# Designing a nanobody against a polyketide cyclase / dehydrase and lipid transport protein

How can a binder cover a surface that is both charged and greasy? The site on this Pseudonocardia protein mixes arginines with aromatic and aliphatic side chains, spread over loops, a strand and a helix. Burying nonpolar surface is generally favorable, but stripping water from a charge is costly, and the nanobody must balance the two.

Target sequence: MPTVRTEIDVDAPPEIVWQLITAPDGRDWDPFFARIAGTLEPGERLDVALCATYGGMRFRPRVDVADAPHELVWTGRFLIPGLVDGRHGFRLTRRAGGGTHLEHREEFRGLLVPLAGRVVRDAGAGFAAFNSALKARAEHPDTAPATA

Starting nanobody: QVQLVESGGGSVQAGGSLRLSCAASGKLYRFVVIGWFRQAPGKEREGVAALYPLFGLTYYADSVKGRFTVSLDNAKNTVYLQMNSLKPEDTALYYCAATNNLDARPFRPGDYDYWGQGTQVTVSA

Here is the predicted structure of the unmutated complex.
């Protein structure tokens, strides 16, 4: 069962990192997500769109966990339940000294997952780009890079 | 800004065949779903066939199953609709459409972002 798992340390408190990850606007810094909007409560659906560089996909995942500022998890599906499901997670842990350790992951499940190798690989590159841009934005608010 | 251009329409006798083509300015395999729709005079636009490029899944309206085949040629960046055993009721303006909406229903026109201008298919009795 493929899992994409990336990590990064950010020299900013989890509350700041959380606000950047979950902001409904002002997302020009983000090279991966063009939009994340909606009510962050378990059971609610969000409106999520990827940047054109990563295919521009739009979907409405269901929130599984919204424990600010520590964890956000959602599940999206492709076509019908069980074909390809993606469980997307952000976990923020406070570091000694007040910074944040971010774990950014996706778990893929379903009957068609063996055919999804390109999707898994593209997600890994996208998460790495996201994590680096988030770090830059959180640590240097006035100089964060623009969305690619 | 994706442009879709259909071609291959024309007039044919019942029982004949036509192949429609849809060329795109952007890579077709990056769309979630590509669909063929048709609209006869006085009728609503209806879904005919759909293709999900990532997994090669295809769907067909009951009225065309076994007669129509949708396919994608990545090298030519073109999606085709092969129409065999044509009937007068297949007469319509045929449209190619595409979307990046993961929640799109394959035969719901309102769920598609990009549309071609259409190509006419006329089937004589």
């Amino acid at each position: 069962m493929p899992t994409v798992r990336t990590e990064i340390d950010v020299d900013a408190p989890p509350e700041i990192v959380w606000q950047l990850i979950t902001a409904p606007d002002g997302r020009d810094w983000d090279p991966f997500f063009a939009r994340i909007a909606g009510t962050l409560e378990p059971g609610e659906r969000l409106d999520v769109a990827l940047c054109a560089t990563y295919g521009g996909m739009r979907f409405r995942p269901r929130v599984d966990v919204a424990d600010a500022p520590h964890e956000l998890v959602w599940t999206g599906r492709f076509l019908i339940p069980g074909l390809v499901d993606g469980r997307h997670g952000f976990r923020l842990t406070r570091r000694a000294g007040g910074g944040t350790h971010l774990e950014h992951r996706e778990e893929f499940r379903g009957l068609l997952v063996p055919l999804a190798g390109r999707v898994v690989r593209d997600a890994g590159a996208g998460f790495a780009a996201f994590n680096s841009a988030l770090k830059a934005r959180a640590e240097h608010p006035d100089t964060a890079p623009a969305t690619a | 800004q994706v442009q879709l251009v259909e071609s291959g329409g024309g007039s044919v006798q019942a029982g004949g065949s036509l192949r429609l083509s849809c060329a795109a300015s952007g890579k077709l395999y990056r769309f979630v779903v590509i669909g063929w729709f048709r609209q006869a005079p006085g009728k609503e636009r209806e879904g005919v066939a759909a293709l999900y490029p990532l997994f090669g899944l295809t769907y067909y309206a009951d009225s065309v199953k076994g007669r129509f085949t949708v396919s994608l040629d990545n090298a030519k960046n073109t999606v085709y609709l092969q129409m065999n055993s044509l009937k007068p009721e297949d007469t319509a303006l045929y449209y190619c459409a595409a979307t990046n909406n993961l929640d799109a229903r394959p035969f719901r026109p309102g769920d598609y972002d990009y549309w071609g201008q259409g190509t006419q298919v006329t089937v004589s009795a």

Numbering is sequential along each chain, rather than following an antibody scheme. All structures and binding effects here come from computation, and only experiments could confirm them. Each design is made from, and compared with, the best so far, called the parent.

## Design 1: Asn101Asp

Asn101Asp, in CDR3, raises predicted affinity. The starting nanobody has no reliable placement, whereas this one docks with Asp101 forming salt bridges to target Arg58 and Arg60. Aspartate is nearly the same shape as asparagine, so its negative charge is the likely benefit. This design becomes the parent.

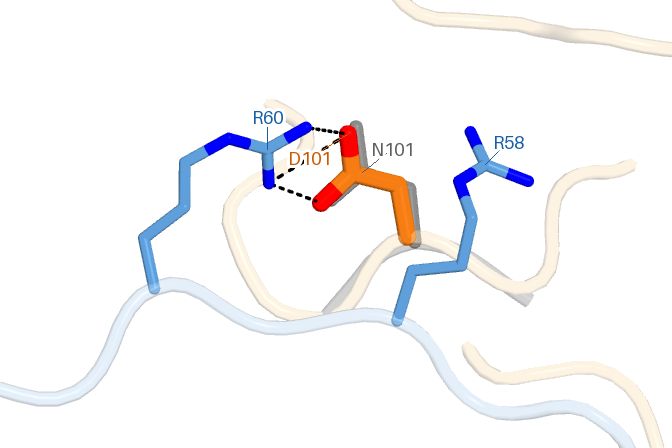
Asn101Asp beside target Arg58 and Arg60, with the old side chain gray, the new one orange and target residues blue. Here and below, any dashes link polar atoms that lie close in one sampled model; the text counts only contacts that most of the models share.

## Design 2: Phe31Arg

With Phe31Arg in CDR1, predicted affinity falls sharply. The model can no longer place the nanobody, although Phe31 has no persistent target contact in the parent. The contacts therefore leave the loss unexplained, and the edit is dropped.

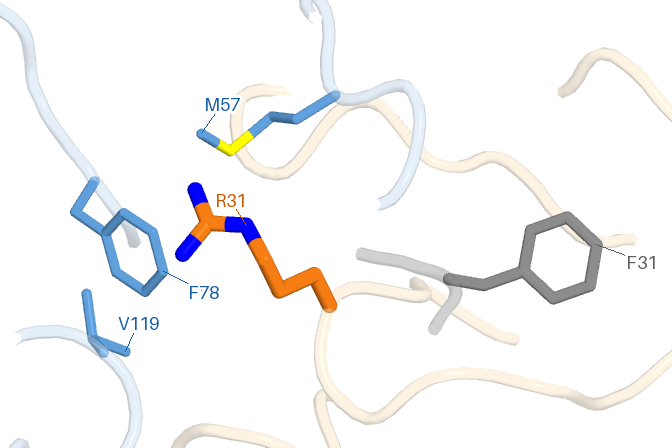
Phe31Arg overlaid on the parent's pose, with target Met57, Phe78 and Val119.

## Design 3: Arg30Asn

Arg30Asn, also in CDR1, is superior by the score. Binder Arg30 only grazes target Ala52, Thr53 and Gly55, and Asn30 lies just as lightly against Gly55 and Arg118. Elsewhere, binder Leu102 loses contact with target Arg77. No new bond explains the gain, though shedding a positive charge near an arginine-rich surface may help. Asn30 is kept.

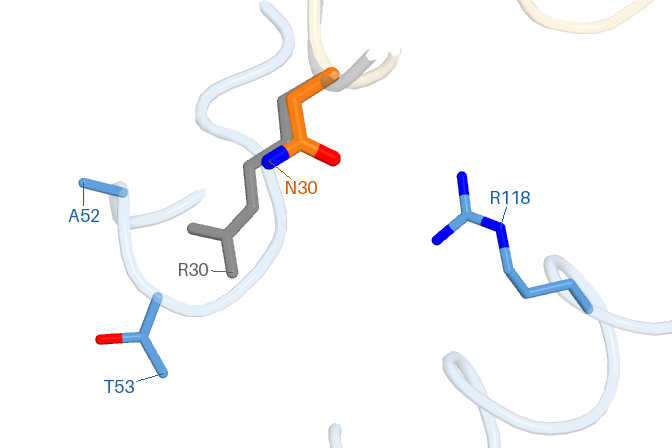
Arg30Asn with target Ala52, Thr53 and Arg118.

## Design 4: Leu57Arg and Asp101Lys

Together, Leu57Arg and Asp101Lys make the nanobody far less likely to bind, by the model. No dependable pose remains. In the parent, CDR2's Leu57 brushes target Phe78, Leu79, Leu83 and Leu112, while Asp101 pairs with target Arg58. One edit brings charge to a greasy patch and the other reverses a salt-bridging charge, so either could be responsible. Neither is kept.

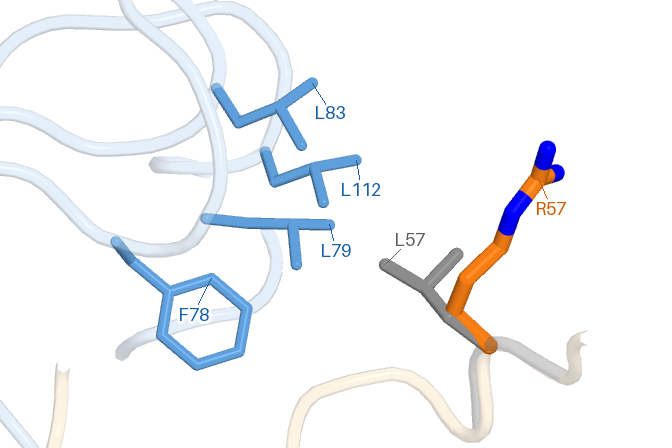
Leu57Arg overlaid on the parent's pose, with target Phe78, Leu79, Leu83 and Leu112.

## Design 5: Leu102Ala

Leu102Ala leaves predicted affinity essentially unchanged. This CDR3 leucine rests against target Met57, Phe59 and Phe78. Alanine retains only Met57 of these, but preserves the backbone-to-backbone hydrogen bond with target Arg58. Binder Tyr52 loses target Phe78, while binder Val32 and Leu57 gain Phe78 and Leu112, respectively. The backbone bond and this repacking may explain the tolerance. The parent retains Leu102.

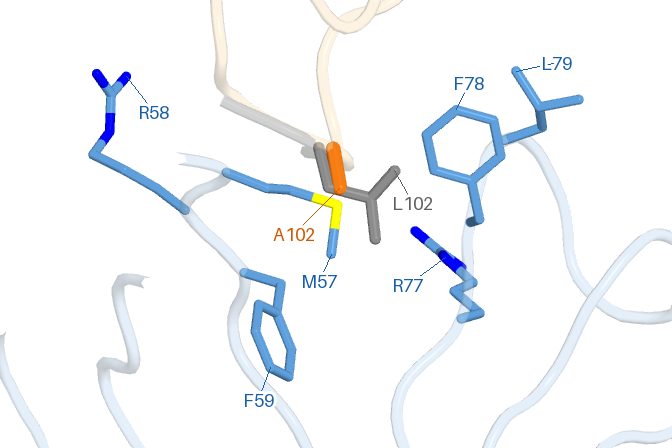
Leu102Ala with target Met57, Arg58, Phe59, Arg77, Phe78 and Leu79.

## Design 6: Asp103Glu

Predicted affinity rises with Asp103Glu in CDR3. Binder Asp103 lies against target Arg60, forming a salt bridge and a hydrogen bond to its backbone. Glutamate keeps these, adds salt bridges to target Arg45 and Arg77, and leans on Arg77. Its extra methylene probably carries the charge within reach of the whole cluster. Binder Leu102 also gains a backbone hydrogen bond with target Leu79, and binder Leu57 meets target Leu112. Glu103 is carried forward.

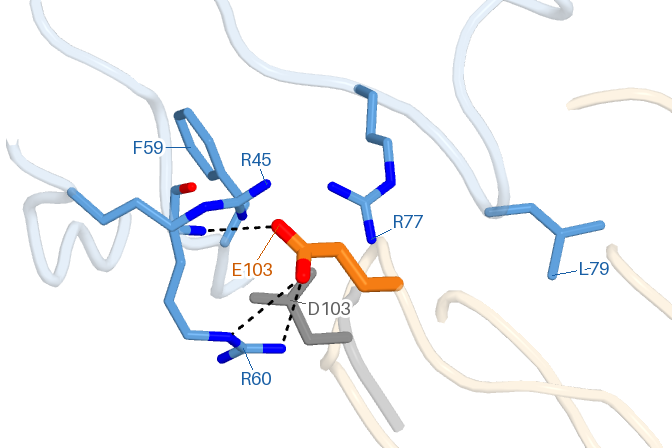
Asp103Glu with target Arg45, Phe59, Arg60, Arg77 and Leu79.

## Design 7: Tyr52Arg

Tyr52Arg, in CDR2, is greatly inferior by the score. The tyrosine ring sits against target Phe78 and Leu79, and with arginine the model finds no convincing complex. A flexible, charged side chain is probably a poor partner for these nonpolar residues. Tyr52 stays.

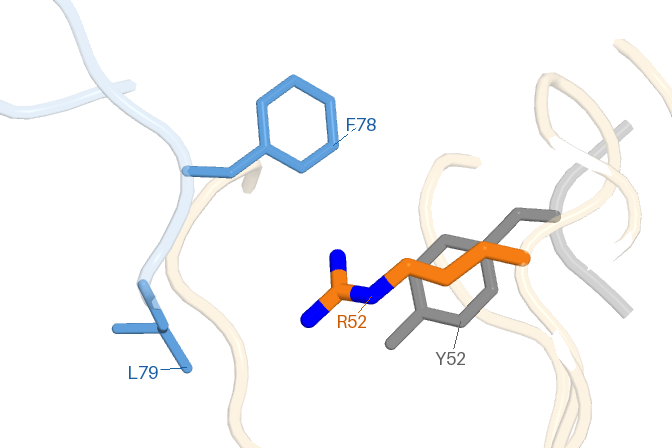
Tyr52Arg with target Phe78 and Leu79.

## Design 8: Phe55Tyr

Phe55Tyr lowers predicted affinity. CDR2's Phe55 nestles among target Phe78, Val84, Leu115, Ala116 and Val119. Tyrosine exchanges Phe78 and Leu115 for Leu79, suggesting that the ring shifts to accommodate its hydroxyl in a hydrophobic pocket. Binder Glu103 gains contact with target Phe59 but loses both its packing and its salt bridge with Arg77. The edit is dropped.

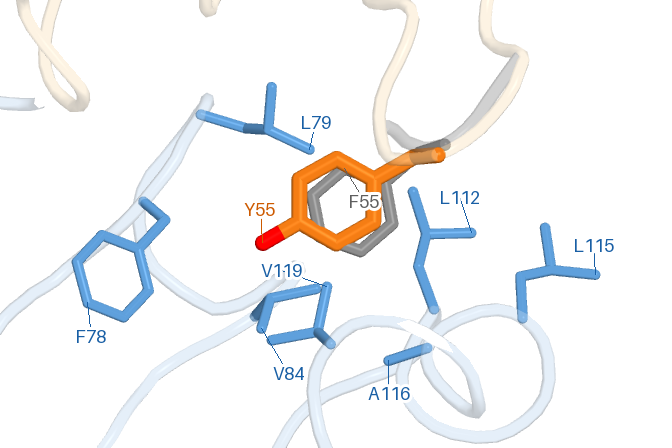
Phe55Tyr with target Phe78, Leu79, Val84, Leu112, Leu115, Ala116 and Val119.

## Design 9: Glu103Trp

By the model, Glu103Trp is much less likely to bind. The nanobody loses its defined placement. Tryptophan can stack with arginine, but its bulky, neutral ring cannot replace the salt bridges to target Arg45, Arg60 and Arg77, which likely explains the loss. The parent keeps Glu103.

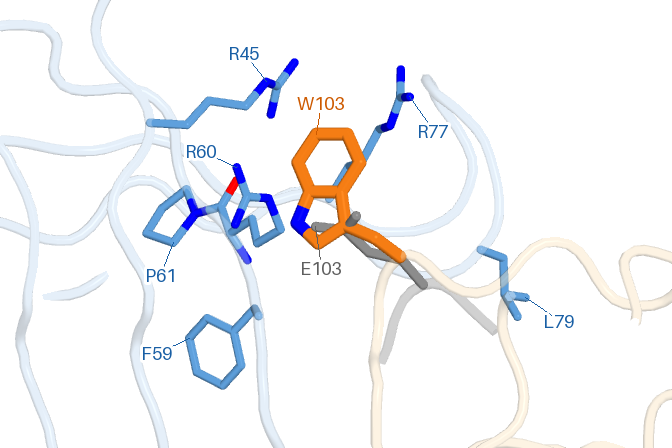
Glu103Trp with target Arg45, Phe59, Arg60, Pro61, Arg77 and Leu79.

## Design 10: Leu54Val, Phe55Lys and Asp113Glu

Combining Leu54Val, Phe55Lys and Asp113Glu brings a steep fall in predicted affinity. The pose becomes uncertain. In the parent, CDR2's Leu54 lies against target Arg118 and Val119, Phe55 occupies its pocket, and CDR3's Asp113 pairs with target Arg58. Lysine in a nonpolar pocket is the most obvious suspect, but the edits cannot be separated. All are discarded.

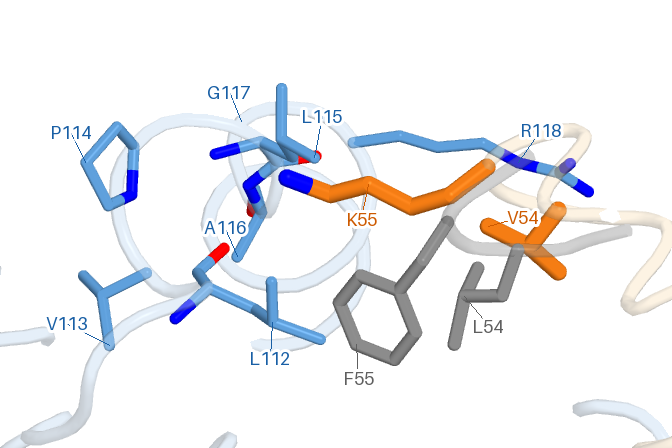
Phe55Lys and Leu54Val overlaid on the parent's pose, with target residues Leu112 through Arg118.

## Design 11: Phe55Gln, Asp101Glu and Glu103Gln

The design with Phe55Gln, Asp101Glu and Glu103Gln is far inferior by the score. It has no trustworthy placement. Glutamines replace both the pocket-filling ring and the charge facing the target's arginine cluster, while the acid paired with target Arg60 at binder position 101 grows longer. Any of these could contribute, so this does not show that Glu101 alone is harmful. The parent is unchanged.

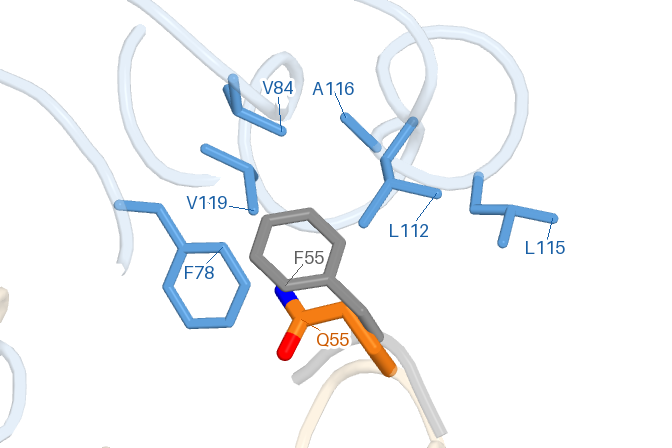
Phe55Gln overlaid on the parent's pose, with target Phe78, Val84, Leu112, Leu115, Ala116 and Val119.

## Design 12: Phe31Arg, Tyr59Asp and Arg105Leu

With Phe31Arg, Tyr59Asp and Arg105Leu, the nanobody is more likely to bind, by the model. Binder position 31 still has no stable contact, and CDR2's position 59 loses its faint touch on target Leu79. CDR3's Leu105 skims Leu79, as the arginine does in the parent. Binder Leu57 shifts from target Leu112 to Leu115.

These small changes do not explain the gain, though a lower net positive charge may help. Phe31Arg is costly in design 2, so its effect appears to depend on the surrounding sequence. All three edits are kept.

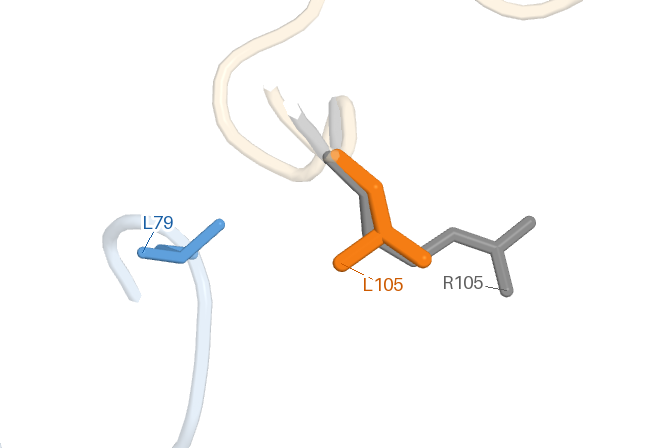
Arg105Leu beside target Leu79.

## Design 13: Glu103Tyr and Asp113Gln

Predicted affinity drops heavily with Glu103Tyr and Asp113Gln. The model cannot settle on a complex. Both edits remove CDR3 acids, one paired with target Arg45, Arg60 and Arg77 and the other with Arg58. Lost charge pairing is the plausible cause, though each edit's share is unknown. Both acids stay.

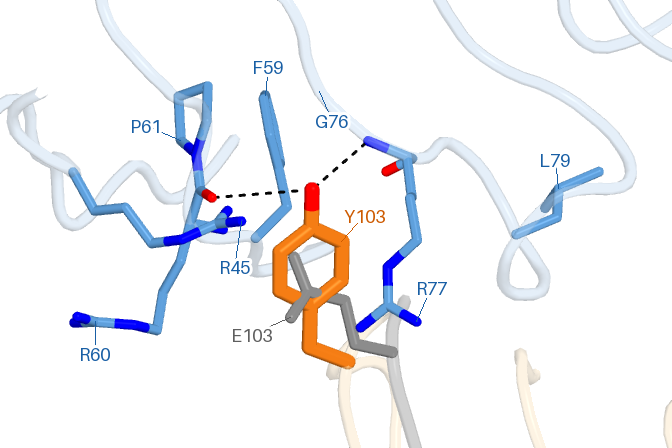
Glu103Tyr with target Arg45, Phe59, Arg60, Pro61, Gly76, Arg77 and Leu79.

## Design 14: Tyr29Ile and Leu54Phe

Tyr29Ile with Leu54Phe is markedly inferior by the score. CDR1's Tyr29 rests on target Arg118 and hydrogen-bonds to it through the backbone, whereas isoleucine makes no lasting contact. Binder Phe54 keeps target Val119 but trades Arg118 for Met57. Nearby packing rearranges, with binder Tyr52 losing target Phe78 and binder Phe55 losing target Ala116. A looser hold on the helix may explain the result. Neither edit is retained.

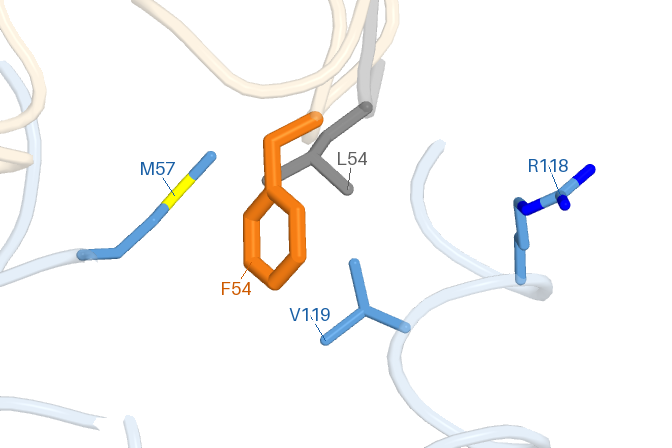
Leu54Phe with target Met57, Arg118 and Val119.

## Design 15: Val32Trp and Val33Gly

Val32Trp and Val33Gly, both in CDR1, raise predicted affinity. Binder Val32 touches target Met57, while Trp32 instead hydrogen-bonds to the backbone of target Gly55. Position 33 has no steady contact before or after, though glycine might give the loop room to adjust.

Binder Asn30 takes over from Tyr29 in making a backbone hydrogen bond to target Arg118. Binder Arg31 now lies against target Tyr54, but also approaches the like charge of Arg118. The edits share the credit, and both are kept.

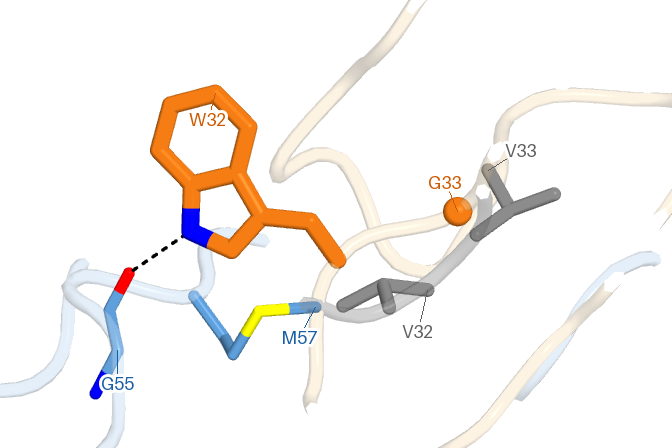
Val32Trp and Val33Gly with target Gly55 and Met57.

## The resulting nanobody

Design 15 is the best overall, with a confidently modelled interface and far higher predicted affinity than the start. It carries Arg30Asn, Phe31Arg, Val32Trp, Val33Gly, Tyr59Asp, Asn101Asp, Asp103Glu and Arg105Leu.

Final sequence: QVQLVESGGGSVQAGGSLRLSCAASGKLYNRWGIGWFRQAPGKEREGVAALYPLFGLTDYADSVKGRFTVSLDNAKNTVYLQMNSLKPEDTALYYCAATNDLEALPFRPGDYDYWGQGTQVTVSA

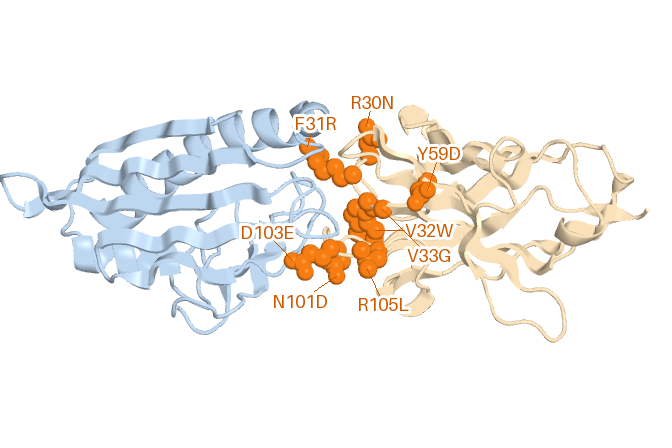
The final complex, with the target pale blue, the binder pale orange and side chains that differ from the start as orange spheres.

## What this target wants

The predictions favor acids in CDR3: Asp101 and Asp113 facing target Arg58, and the longer Glu103 reaching target Arg45, Arg60 and Arg77. Binder Asn100 and Leu102 add backbone hydrogen bonds to target Arg58, and position 102 tolerates a smaller side chain.

In CDR2, they favor hydrophobic packing: Phe55 in the pocket lined by target Phe78, Val84, Ala116 and Val119, flanked by binder Tyr52, Leu54 and Leu57. CDR1 supplies polar contacts, with Trp32 bonding to target Gly55 and Arg31 pairing with target Asp122 in the final model.

The predictions disfavor arginine at binder position 52, a hydroxyl on the ring at 55 and tryptophan at 103. Combined edits also caution, less conclusively, against removing the CDR3 acids, bringing charge into the hydrophobic patch or loosening contacts with target Arg118.